Substitutions at the Interface Between a Nanobody and a LysR Substrate-Binding Domain

The surface covered here belongs to a LysR substrate-binding domain-containing protein from Rhodobacterales. A nanobody (VHH) lies across a strand, the loop beside it and nearby helical residues, where greasy side chains sit among small polar and acidic ones. Structures and binding outcomes alike are computed estimates, which only experiment could confirm.

Target sequence: MSVEKVIDISISSNFHEFIPSAILRLQYIFPNIKIEVTAEGLTAFGTLEADVPKFEREVIYQIYREKIFHETLPLRQSLYQMLAL

Starting nanobody: QVQLVESGGGLVQAGGSLRLSCAASGRTDSINSMGWFRQAPGKEREFVAAITVSDGSTYYADSVKGRFTISRDNAKNTVYLQMNSLKPEDTAVYYCAANPGFIIIKSVRYVDYWGQGTQVTVSS

Structure prediction before any mutation:
């Protein structure tokens, strides 16, 4: 008999595009937690002994970080062009 | 820095209807998810319904699907819970809830702001 602790996180749809990239970083930070994209957000497996509050805070941070990275891309590309004078 | 004020609670017979309102004030431009939780005597506070500000998506606990409807008036920063086909087990204090983040408030641990609660009592 095997029961795996599962955490489902529902995420606002306007942030769904950032989830795949955030998961790559989350899996590096939490190598023992398996994370899958779902229709509503993401599901994390193997959280039975994990610090769930810390994991949830990191999910928030990584998704927001991806959004900021995506929103600043035009400025960063413009800066790269200027430096290549 | 957000204040939530509920109204619309009361006593109603089983099978009846009630409409709850939750008015938000303060820094309401930071709110992304609003919703309702309820707490019956001797039980933990449980999720009822949530709505997102950005696209109006709605979420319901299984126990209320098909009977309750959450909606939002963006102009007034007000969220409504239409409760139909009420049952005695719906008796509880209903709390308005909100957070500024992108996580949908389906659990108390994602809630940043709470209202004071409004009593709903369903008699048989």
């Amino acid at each position: 008999m095997s029961v795996e602790k599962v955490i489902d996180i529902s995420i606002s749809s306007n942030f769904h595009e950032f989830i795949p990239s955030a998961i790559l970083r989350l899996q590096y930070i939490f190598p023992n937690i398996k994370i899958e994209v779902t229709a509503e957000g993401l599901t994390a497996f193997g959280t039975l002994e994990a610090d769930v509050p810390k994991f949830e805070r990191e999910v928030i941070y990584q998704i927001y970080r991806e959004k900021i990275f995506h929103e600043t891309l035009p400025l960063r590309q413009s800066l790269y062009q200027m430096l290549a004078l | 820095q957000v204040q939530l004020v509920e109204s619309g609670g009361g006593l109603v017979q089983a099978g009846g209807s009630l409409r709850l309102s939750c008015a938000a004030s303060g820094r309401t431009d930071s709110i992304n998810s609003m919703g309702w939780f309820r707490q019956a005597p001797g039980k933990e506070r449980e999720f009822v319904a949530a709505i997102t500000v950005s696209d109006g998506s709605t979420y319901y606990a299984d126990s209320v699907k098909g009977r309750f409807t959450i909606s939002r008036d963006n102009a007034k920063n007000t969220v409504y819970l239409q409760m139909n086909s009420l049952k005695p087990e719906d008796t509880a204090v209903y709390y308005c809830a909100a957070n500024p983040g992108f996580i949908i408030i389906k659990s108390v641990r994602y809630v940043d702001y709470w209202g004071q609660g409004t009593q709903v009592t369903v008699s048989s």

Residues are counted straight along each chain, not by an antibody numbering scheme. On the target, Ile9 and Ser10 lie in a strand, Ile11, Ser12 and Glu40 in loops, and Ser13, Asn14, Phe15, Glu56, Ile60, Ile63 and Tyr64 in helices. The starting nanobody is the first current lead; a later design takes its place only if predicted to bind better.

The first design carries Asp55→Asn in CDR2 and Phe102→Asp in CDR3. Its predicted binding outcome, with the current lead as the point of comparison, is a large loss. In the lead, Asp55 hydrogen-bonds to target Ser13, while Phe102 packs on target Ile11, Phe15, Ile60, Ile63 and Tyr64 and pairs backbone to backbone with Ser12. The variant's pose is too uncertain to show what replaces these contacts. A likely reason is that Asp102 brings charge to a mostly hydrophobic cluster, though Asn55 may contribute.

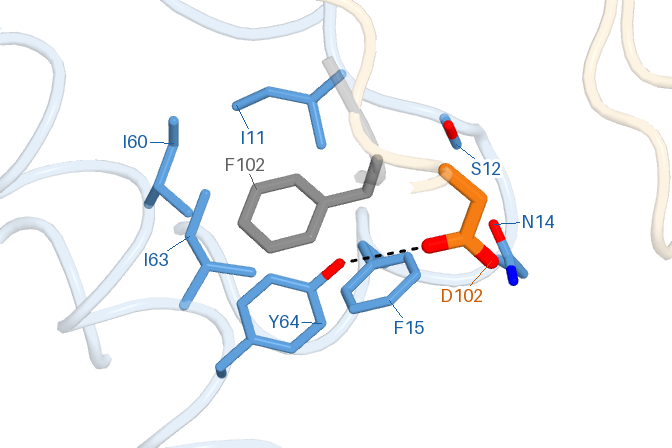
Phe102→Asp, with the old side chain in gray, the new one in orange and target residues including Phe15, Ile60 and Tyr64 in blue. In every panel, a dashed line is a polar contact in that particular model; a bond that most other predictions lack is treated as absent in the text.

The next design combines Phe102→Tyr and Tyr110→Phe, both in CDR3. Together they are predicted to leave the binder a much weaker one, and the lead stands. Tyr110 had hydrogen-bonded to and packed on target Glu56, and Phe102 had filled the hydrophobic cluster. No trustworthy pose shows the new contacts. Phe110 lacks the hydroxyl needed to hydrogen-bond with Glu56, which may explain part of the loss.

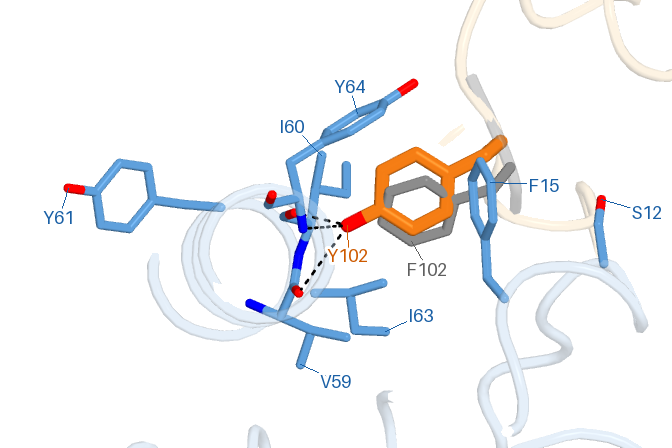
Phe102→Tyr beside target residues Ser12, Phe15, Ile60, Ile63 and Tyr64.

A third design makes three CDR3 substitutions: Ile104→Lys, Lys106→Arg and Tyr110→Ile. Note: the set is expected to weaken the complex with the target greatly. In the lead, which is retained, Ile104 pairs with the backbone of target Ser10 and packs on Ser10, Ile11 and Ser12; Lys106 hydrogen-bonds to Ser10 and forms a salt bridge with Glu40. The model does not settle on a pose for the variant. Ile110, like Phe110, cannot hydrogen-bond to Glu56 through its side chain, a plausible but unisolated cause.

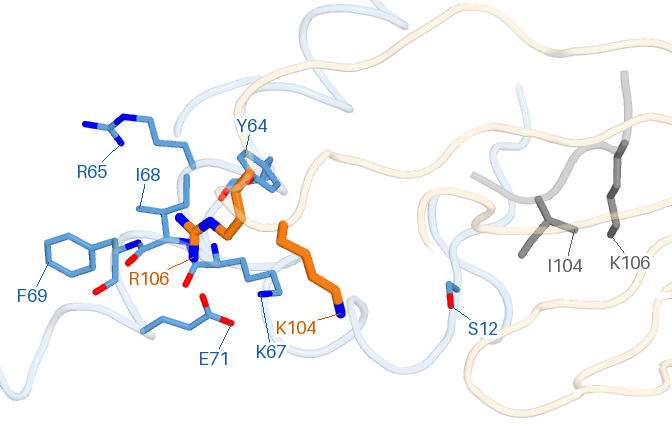
Ile104→Lys and Lys106→Arg laid onto the earlier design's pose, with target residues including Ser12, Tyr64 and Glu71.

The fourth design takes Ser54→Pro and Asp55→Gly in CDR2 with Tyr110→Met in CDR3. The interaction made by this variant is predicted to lose much of its strength against the current lead, which is kept. Ser54 and Asp55 had hydrogen-bonded to target Ser12 and Ser13, and Tyr110 to Glu56. The variant's own contacts cannot be read with confidence. All three new side chains lack a hydrogen-bonding group, which probably matters, but the shares cannot be divided.

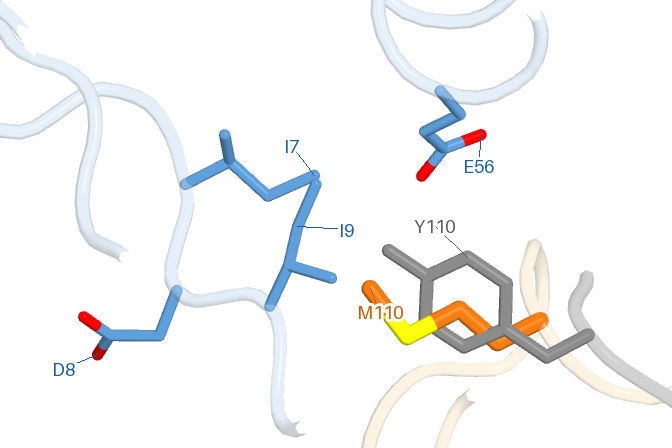
Tyr110→Met near target residues Ile7, Asp8, Ile9 and Glu56.

Phe102→Val and Ile104→Leu, again in CDR3, make up the fifth design. The predicted binding outcome, with the current lead as the point of comparison, is a loss. Both positions pair with the target's backbone, at Ser12 and Ser10 respectively, and both pack on hydrophobic residues. The replacements remain hydrophobic, yet the modelled pose is unreliable, so the contacts do not explain the result. The lead does not change.

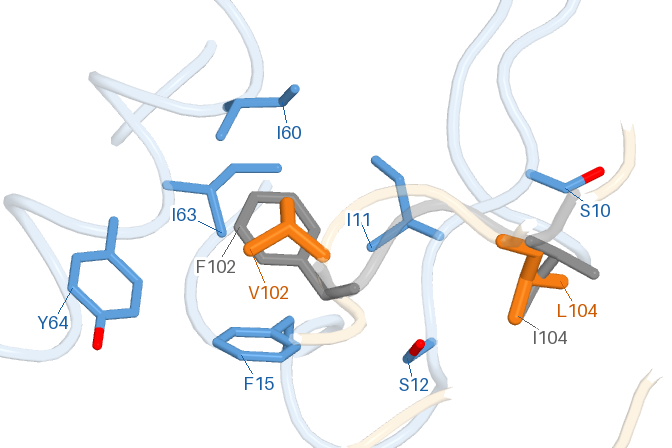
Phe102→Val and Ile104→Leu with target residues Ser10, Ile11, Ser12, Phe15, Ile60, Ile63 and Tyr64.

The sixth design pairs Phe102→Val with Arg109→Asn, also in CDR3. The prediction is that these leave the binder much weaker than the lead, which remains in place. Arg109 packs on target Glu56 and forms a salt bridge with it. The variant's placement is unresolved, but neutral Asn109 cannot supply that salt bridge, a likely contributor alongside any effect of Val102.

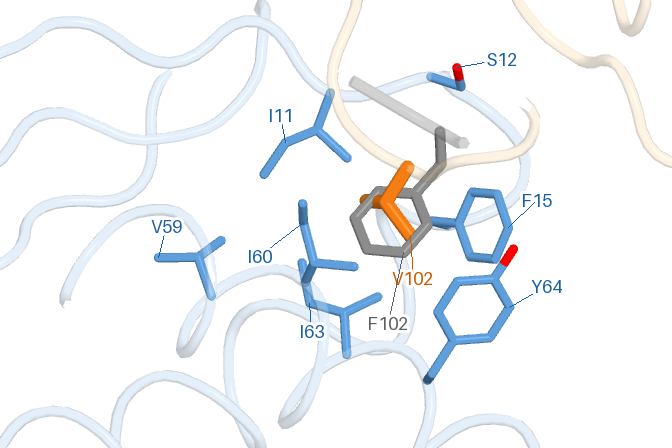
Phe102→Val beside target residues Ile11, Ser12, Phe15, Ile60, Ile63 and Tyr64.

Next, Tyr59→Val in CDR2 joins Ile103→Val in CDR3. Note: the pair is expected to weaken the complex with the target greatly, so the lead is retained. Tyr59 packs on target Glu40, and Ile103 on Ile9 and Ile60. Without a dependable pose the new contacts stay unknown. Val is smaller than either original residue and may cover less of the target.

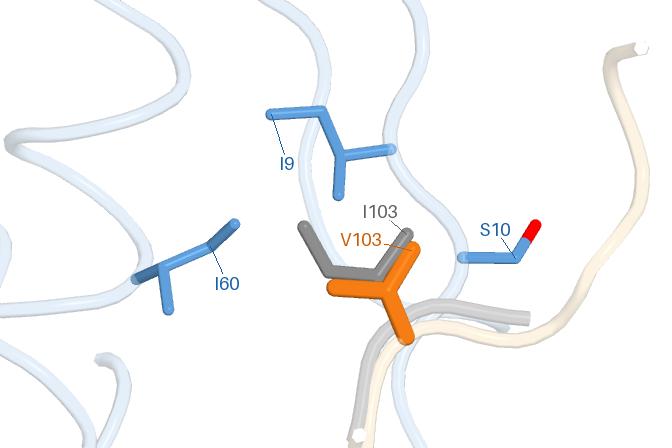
Ile103→Val near target residues Ile9, Ser10 and Ile60.

The eighth design has Ser54→Phe in CDR2 and Ile104→Val in CDR3. The interaction made by this variant is predicted to gain strength over the current lead, and the design becomes the new lead. Ser54's hydrogen bond to target Ser12 gives way to packing of Phe54 on Asn14. Val104 keeps the backbone pairing with Ser10 and the packing on Ser10 and Ile11, but not that on Ser12. The larger aromatic surface at 54 may help, though the two effects are not separated.

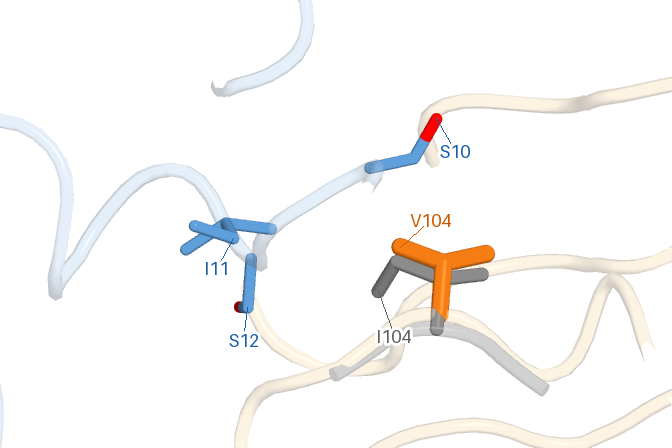
Ile104→Val beside target residues Ser10, Ile11 and Ser12.

On this lead, the ninth design places Tyr59→Met and Ile103→Leu. The predicted binding outcome, with the current lead as the point of comparison, is a large loss. The contacts at stake are Tyr59 on target Glu40 and Ile103 on Ile9 and Ile60; the variant's pose is not clear enough to trace their fate. Leu matches Ile in size and greasiness but differs in shape, which may matter, although Met59 could equally be responsible. Neither substitution is carried forward.

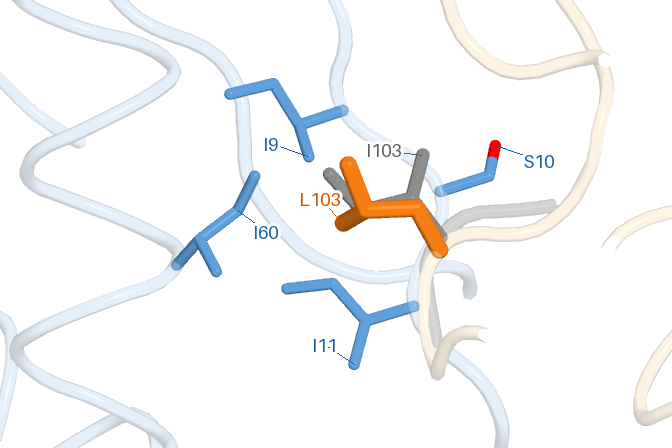
Ile103→Leu with target residues Ile9, Ser10, Ile11 and Ile60.

The tenth design brings Asn32→Asp in CDR1 together with Phe102→Pro and Tyr110→His in CDR3. These are predicted to leave the binder a stronger one, and it becomes the current lead. Asn32 had no lasting contact; Asp32 hydrogen-bonds to target Ser12 and Asn14. Pro102 keeps the backbone pairing with Ser12 and the packing on Phe15, Ile60, Ile63 and Tyr64, losing only Ile11. His110 keeps the hydrogen bond to Glu56. Contacts from Tyr59 and Lys106 to Glu40 disappear, while the backbone of Pro100 now hydrogen-bonds to Tyr64. Asp32's added polar contacts may contribute, but no single substitution can be credited.

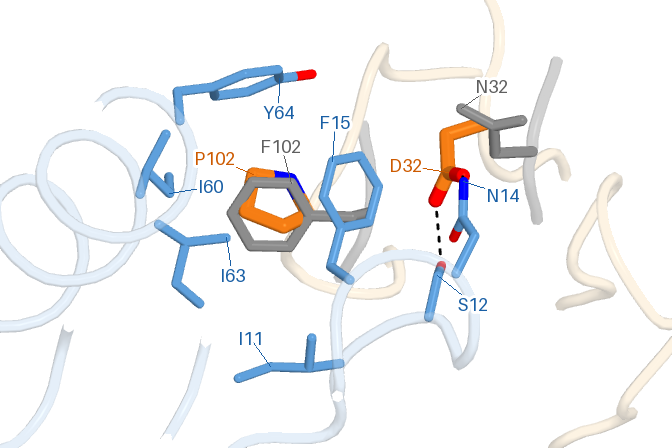
Asn32→Asp and Phe102→Pro among target residues Ser12, Asn14, Phe15, Ile60, Ile63 and Tyr64.

The eleventh design changes Thr52→Glu and Phe54→Met in CDR2 and His110→Thr in CDR3. Note: this set is expected to weaken the complex with the target, and the lead is kept. Glu52 gains hydrogen bonds to target Ser12 and Ser13, where Thr52 had only grazed Ser12. Against that, Met54 makes only slight contact with Asn14, and Thr110 loses the hydrogen bond to Glu56. The lost contacts may outweigh the new ones.

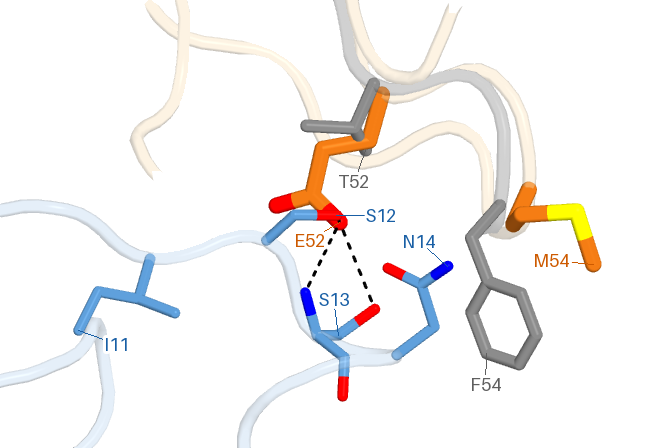
Thr52→Glu and Phe54→Met near target residues Ile11, Ser12, Ser13 and Asn14.

Asp32→Asn and Pro100→Gly form the twelfth design. The interaction made by this variant is predicted to keep about the strength of the current lead, which is not replaced. Asn32 exchanges hydrogen bonds to target Ser12 and Asn14 for packing on Phe15. Gly100 still hydrogen-bonds to Tyr64, plausibly because that contact comes from the backbone rather than the side chain.

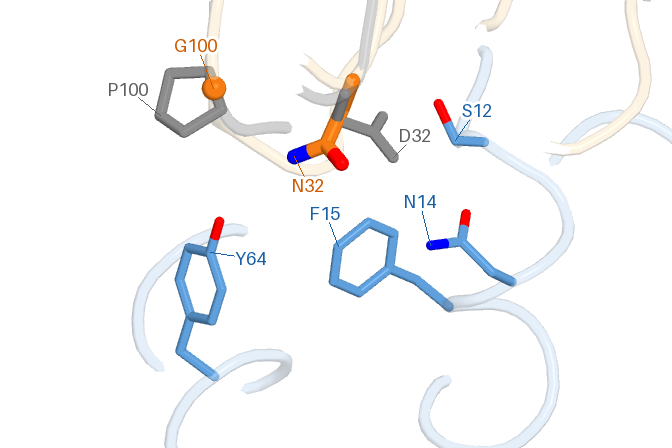
Asp32→Asn and Pro100→Gly with target residues Ser12, Asn14, Phe15 and Tyr64.

The thirteenth design joins Phe54→Val and Arg109→Asn. The predicted binding outcome, with the current lead as the point of comparison, is a loss. Val54 still packs on target Asn14, but Asn109 holds no lasting contact where Arg109 had gripped Glu56. Losing that charge pairing is the likelier cause, though Val54 is not cleared. The lead stays as it was.

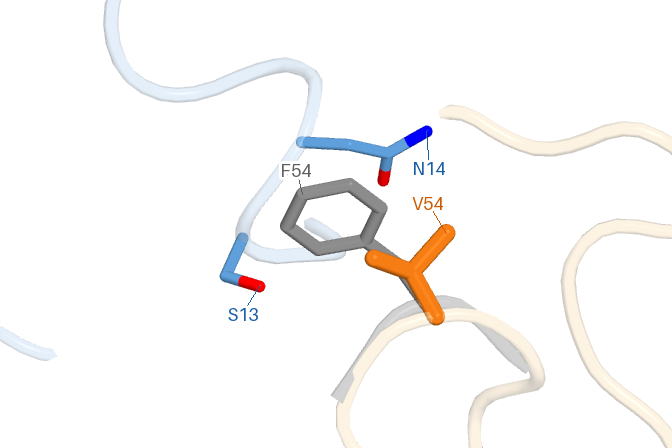
Phe54→Val beside target residues Ser13 and Asn14.

Thr52→Ser, Gly101→Lys and Lys106→Arg come together in the fourteenth design. They are predicted to leave the binder much weaker, and none is retained. Ser52 grazes target Ser12 much as Thr52 did. Lys101 packs on Ile60, and Arg106 keeps the hydrogen bond to Ser10 while restoring a salt bridge with Glu40. Asp32 loses its bond to Asn14. A charge at 101 beside hydrophobic Ile60 may be costly, but the contacts alone do not explain so large a drop.

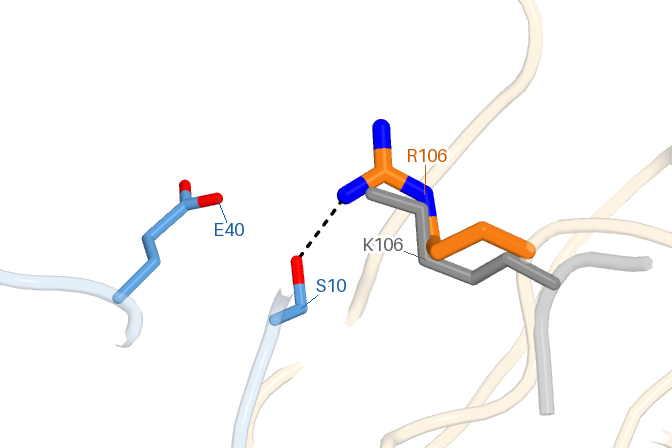
Lys106→Arg near target residues Ser10 and Glu40.

The fifteenth design contains Tyr59→Phe and Ile103→Asn. Note: the pair is expected to weaken the complex with the target greatly, leaving the lead in place. Tyr59's slight contact with target Ser10 vanishes. Ile103 had packed on Ile9, Glu56 and Ile60; Asn103 reaches only Ile60. A polar side chain probably suits this greasy site poorly, although Phe59 is a second possible cause.

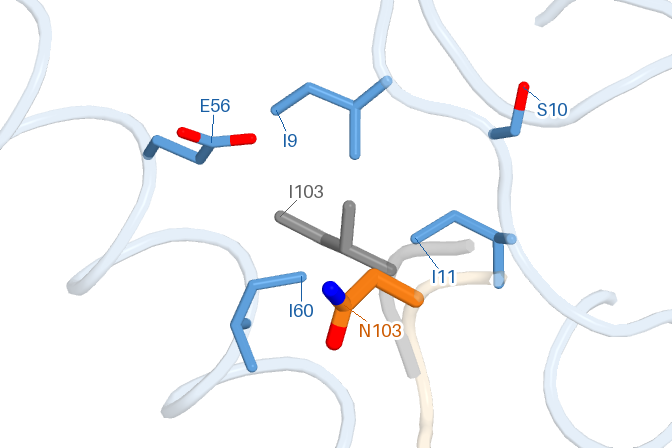
Ile103→Asn among target residues Ile9, Ser10, Ile11, Glu56 and Ile60.

Phe54→Asp and Pro102→Ile make the sixteenth design. The interaction made by this variant is predicted to lose much of its strength against the current lead, which remains. Asp54 still packs on target Asn14 and its side chain hydrogen-bonds to that residue's backbone. Ile102 preserves the contacts of Pro102. Hydrogen bonds from Asp32 to Asn14 and from Pro100 to Tyr64 are lost, but these changes do not clearly account for the size of the effect.

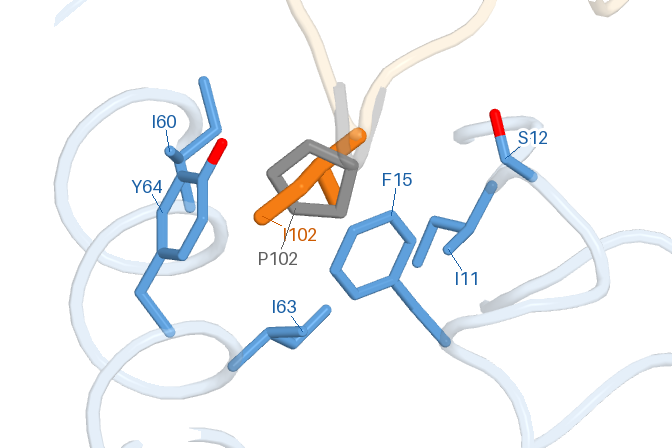
Pro102→Ile with target residues Ile11, Ser12, Phe15, Ile60, Ile63 and Tyr64.

The seventeenth design has Gly101→Pro and Arg109→Met. The predicted binding outcome, with the current lead as the point of comparison, is a large loss. Pro101 gains packing on target Phe15 and a backbone hydrogen bond to Tyr64, and Tyr59 and Lys106 regain Glu40. Met109, however, shifts to Pro53 and, being uncharged, cannot keep the salt bridge with Glu56, a probable cause that Pro101 leaves unproven. The lead is unchanged.

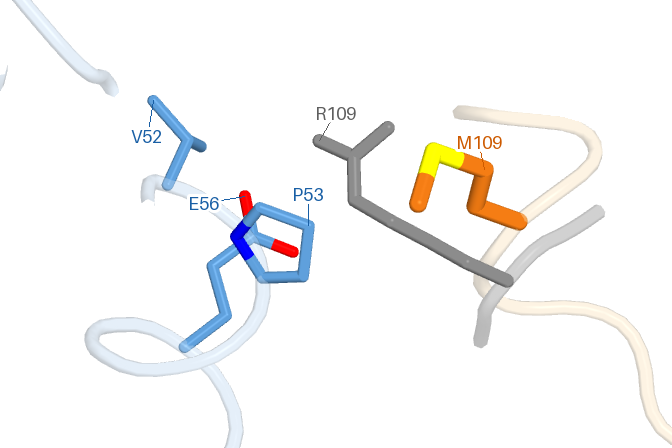
Arg109→Met near target residues Val52, Pro53 and Glu56.

Pro100→Asn and Gly101→Ser, neighbours in CDR3, form the eighteenth design. They are predicted to leave the binder a stronger one, and both enter the new current lead. Asn100 only skims target Tyr64, giving up the backbone hydrogen bond; Ser101 lightly meets Phe15, Ile60 and Tyr64. Asp32 also loses its hydrogen bonds to Ser12 and Asn14. The listed contacts therefore do not explain the gain.

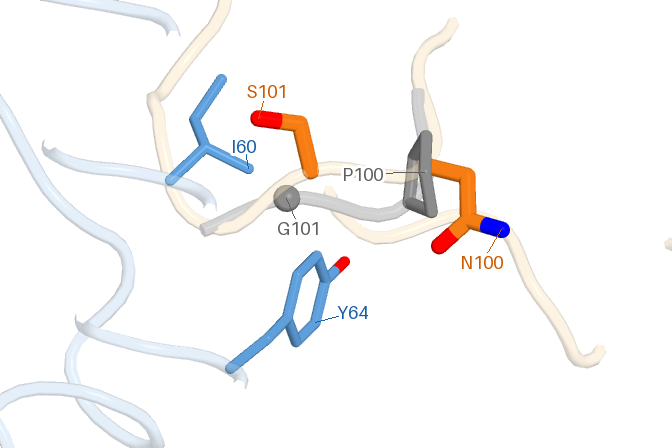
Pro100→Asn and Gly101→Ser beside target residues Ile60 and Tyr64.

The nineteenth design adds Thr52→Ser and Ser101→Arg. Note: the pair is expected to weaken the complex with the target greatly. Thr52 now packs on target Ser12, whereas Ser52 merely grazes it. Arg101 packs on Ile60, and Asp32 loses its packing on Phe15. As with Lys101, a charge near hydrophobic Ile60 may be unfavorable, but Ser52 accompanies both.

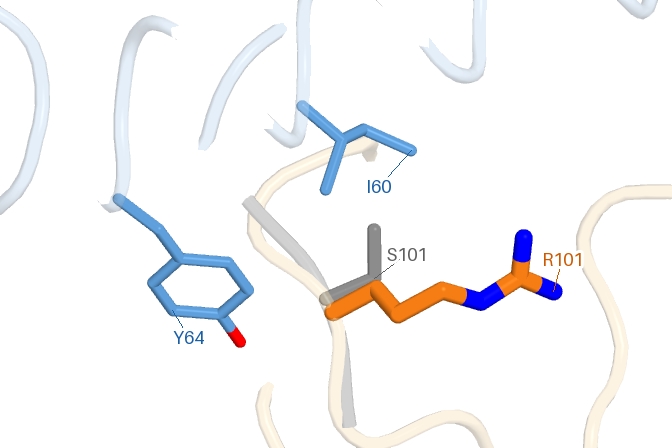
Ser101→Arg near target residues Ile60 and Tyr64.

The overall best is thus the eighteenth design, predicted to bind far more strongly than the starting nanobody, through a confidently modelled interface.

Best design: QVQLVESGGGLVQAGGSLRLSCAASGRTDSIDSMGWFRQAPGKEREFVAAITVFDGSTYYADSVKGRFTISRDNAKNTVYLQMNSLKPEDTAVYYCAANNSPIVIKSVRHVDYWGQGTQVTVSS

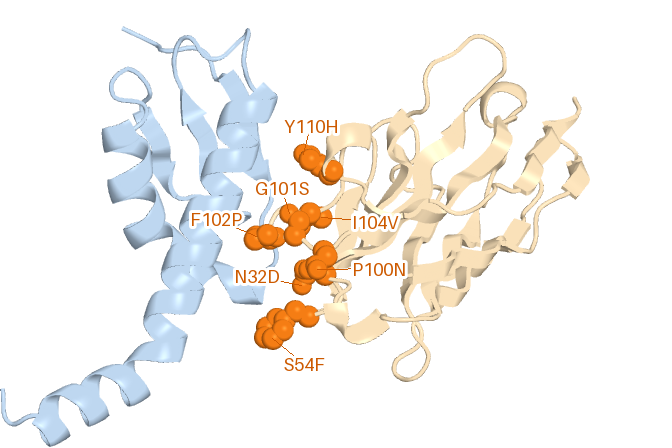
The whole complex, with the target in pale blue, the binder in pale orange and side chains that differ from the start as orange spheres.

What the predictions favor is a CDR3 that meets both the greasy and the acidic parts of this target. At 109, Arg suits Glu56; every design with neutral Asn or Met there is weaker. At 110, Tyr or His can hydrogen-bond to Glu56, while Phe, Ile, Met and Thr appear only in weaker designs. Position 102 needs backbone pairing with Ser12 and a hydrophobic side chain: Pro serves best in the combinations seen, and Asp is a poor prospect. Val at 104 preserves the pairing with Ser10, whereas Lys and Leu accompany losses. Ile103 and Tyr59 are best left alone, though they were always changed together.

In CDR2, Phe54 against Asn14 is favored over Met, Val or Asp, and keeping Asp55 and Thr52 looks prudent. Position 101 favors a small residue, with Lys, Arg and Pro best avoided; Lys106 is also the safer choice over Arg. Positions 32 and 100 appear more tolerant. Most of these lessons come from combined substitutions and remain provisional. Nor should contacts be pursued for their own sake: regaining Glu40 accompanies weaker predicted binding, while the best design gives up several hydrogen bonds.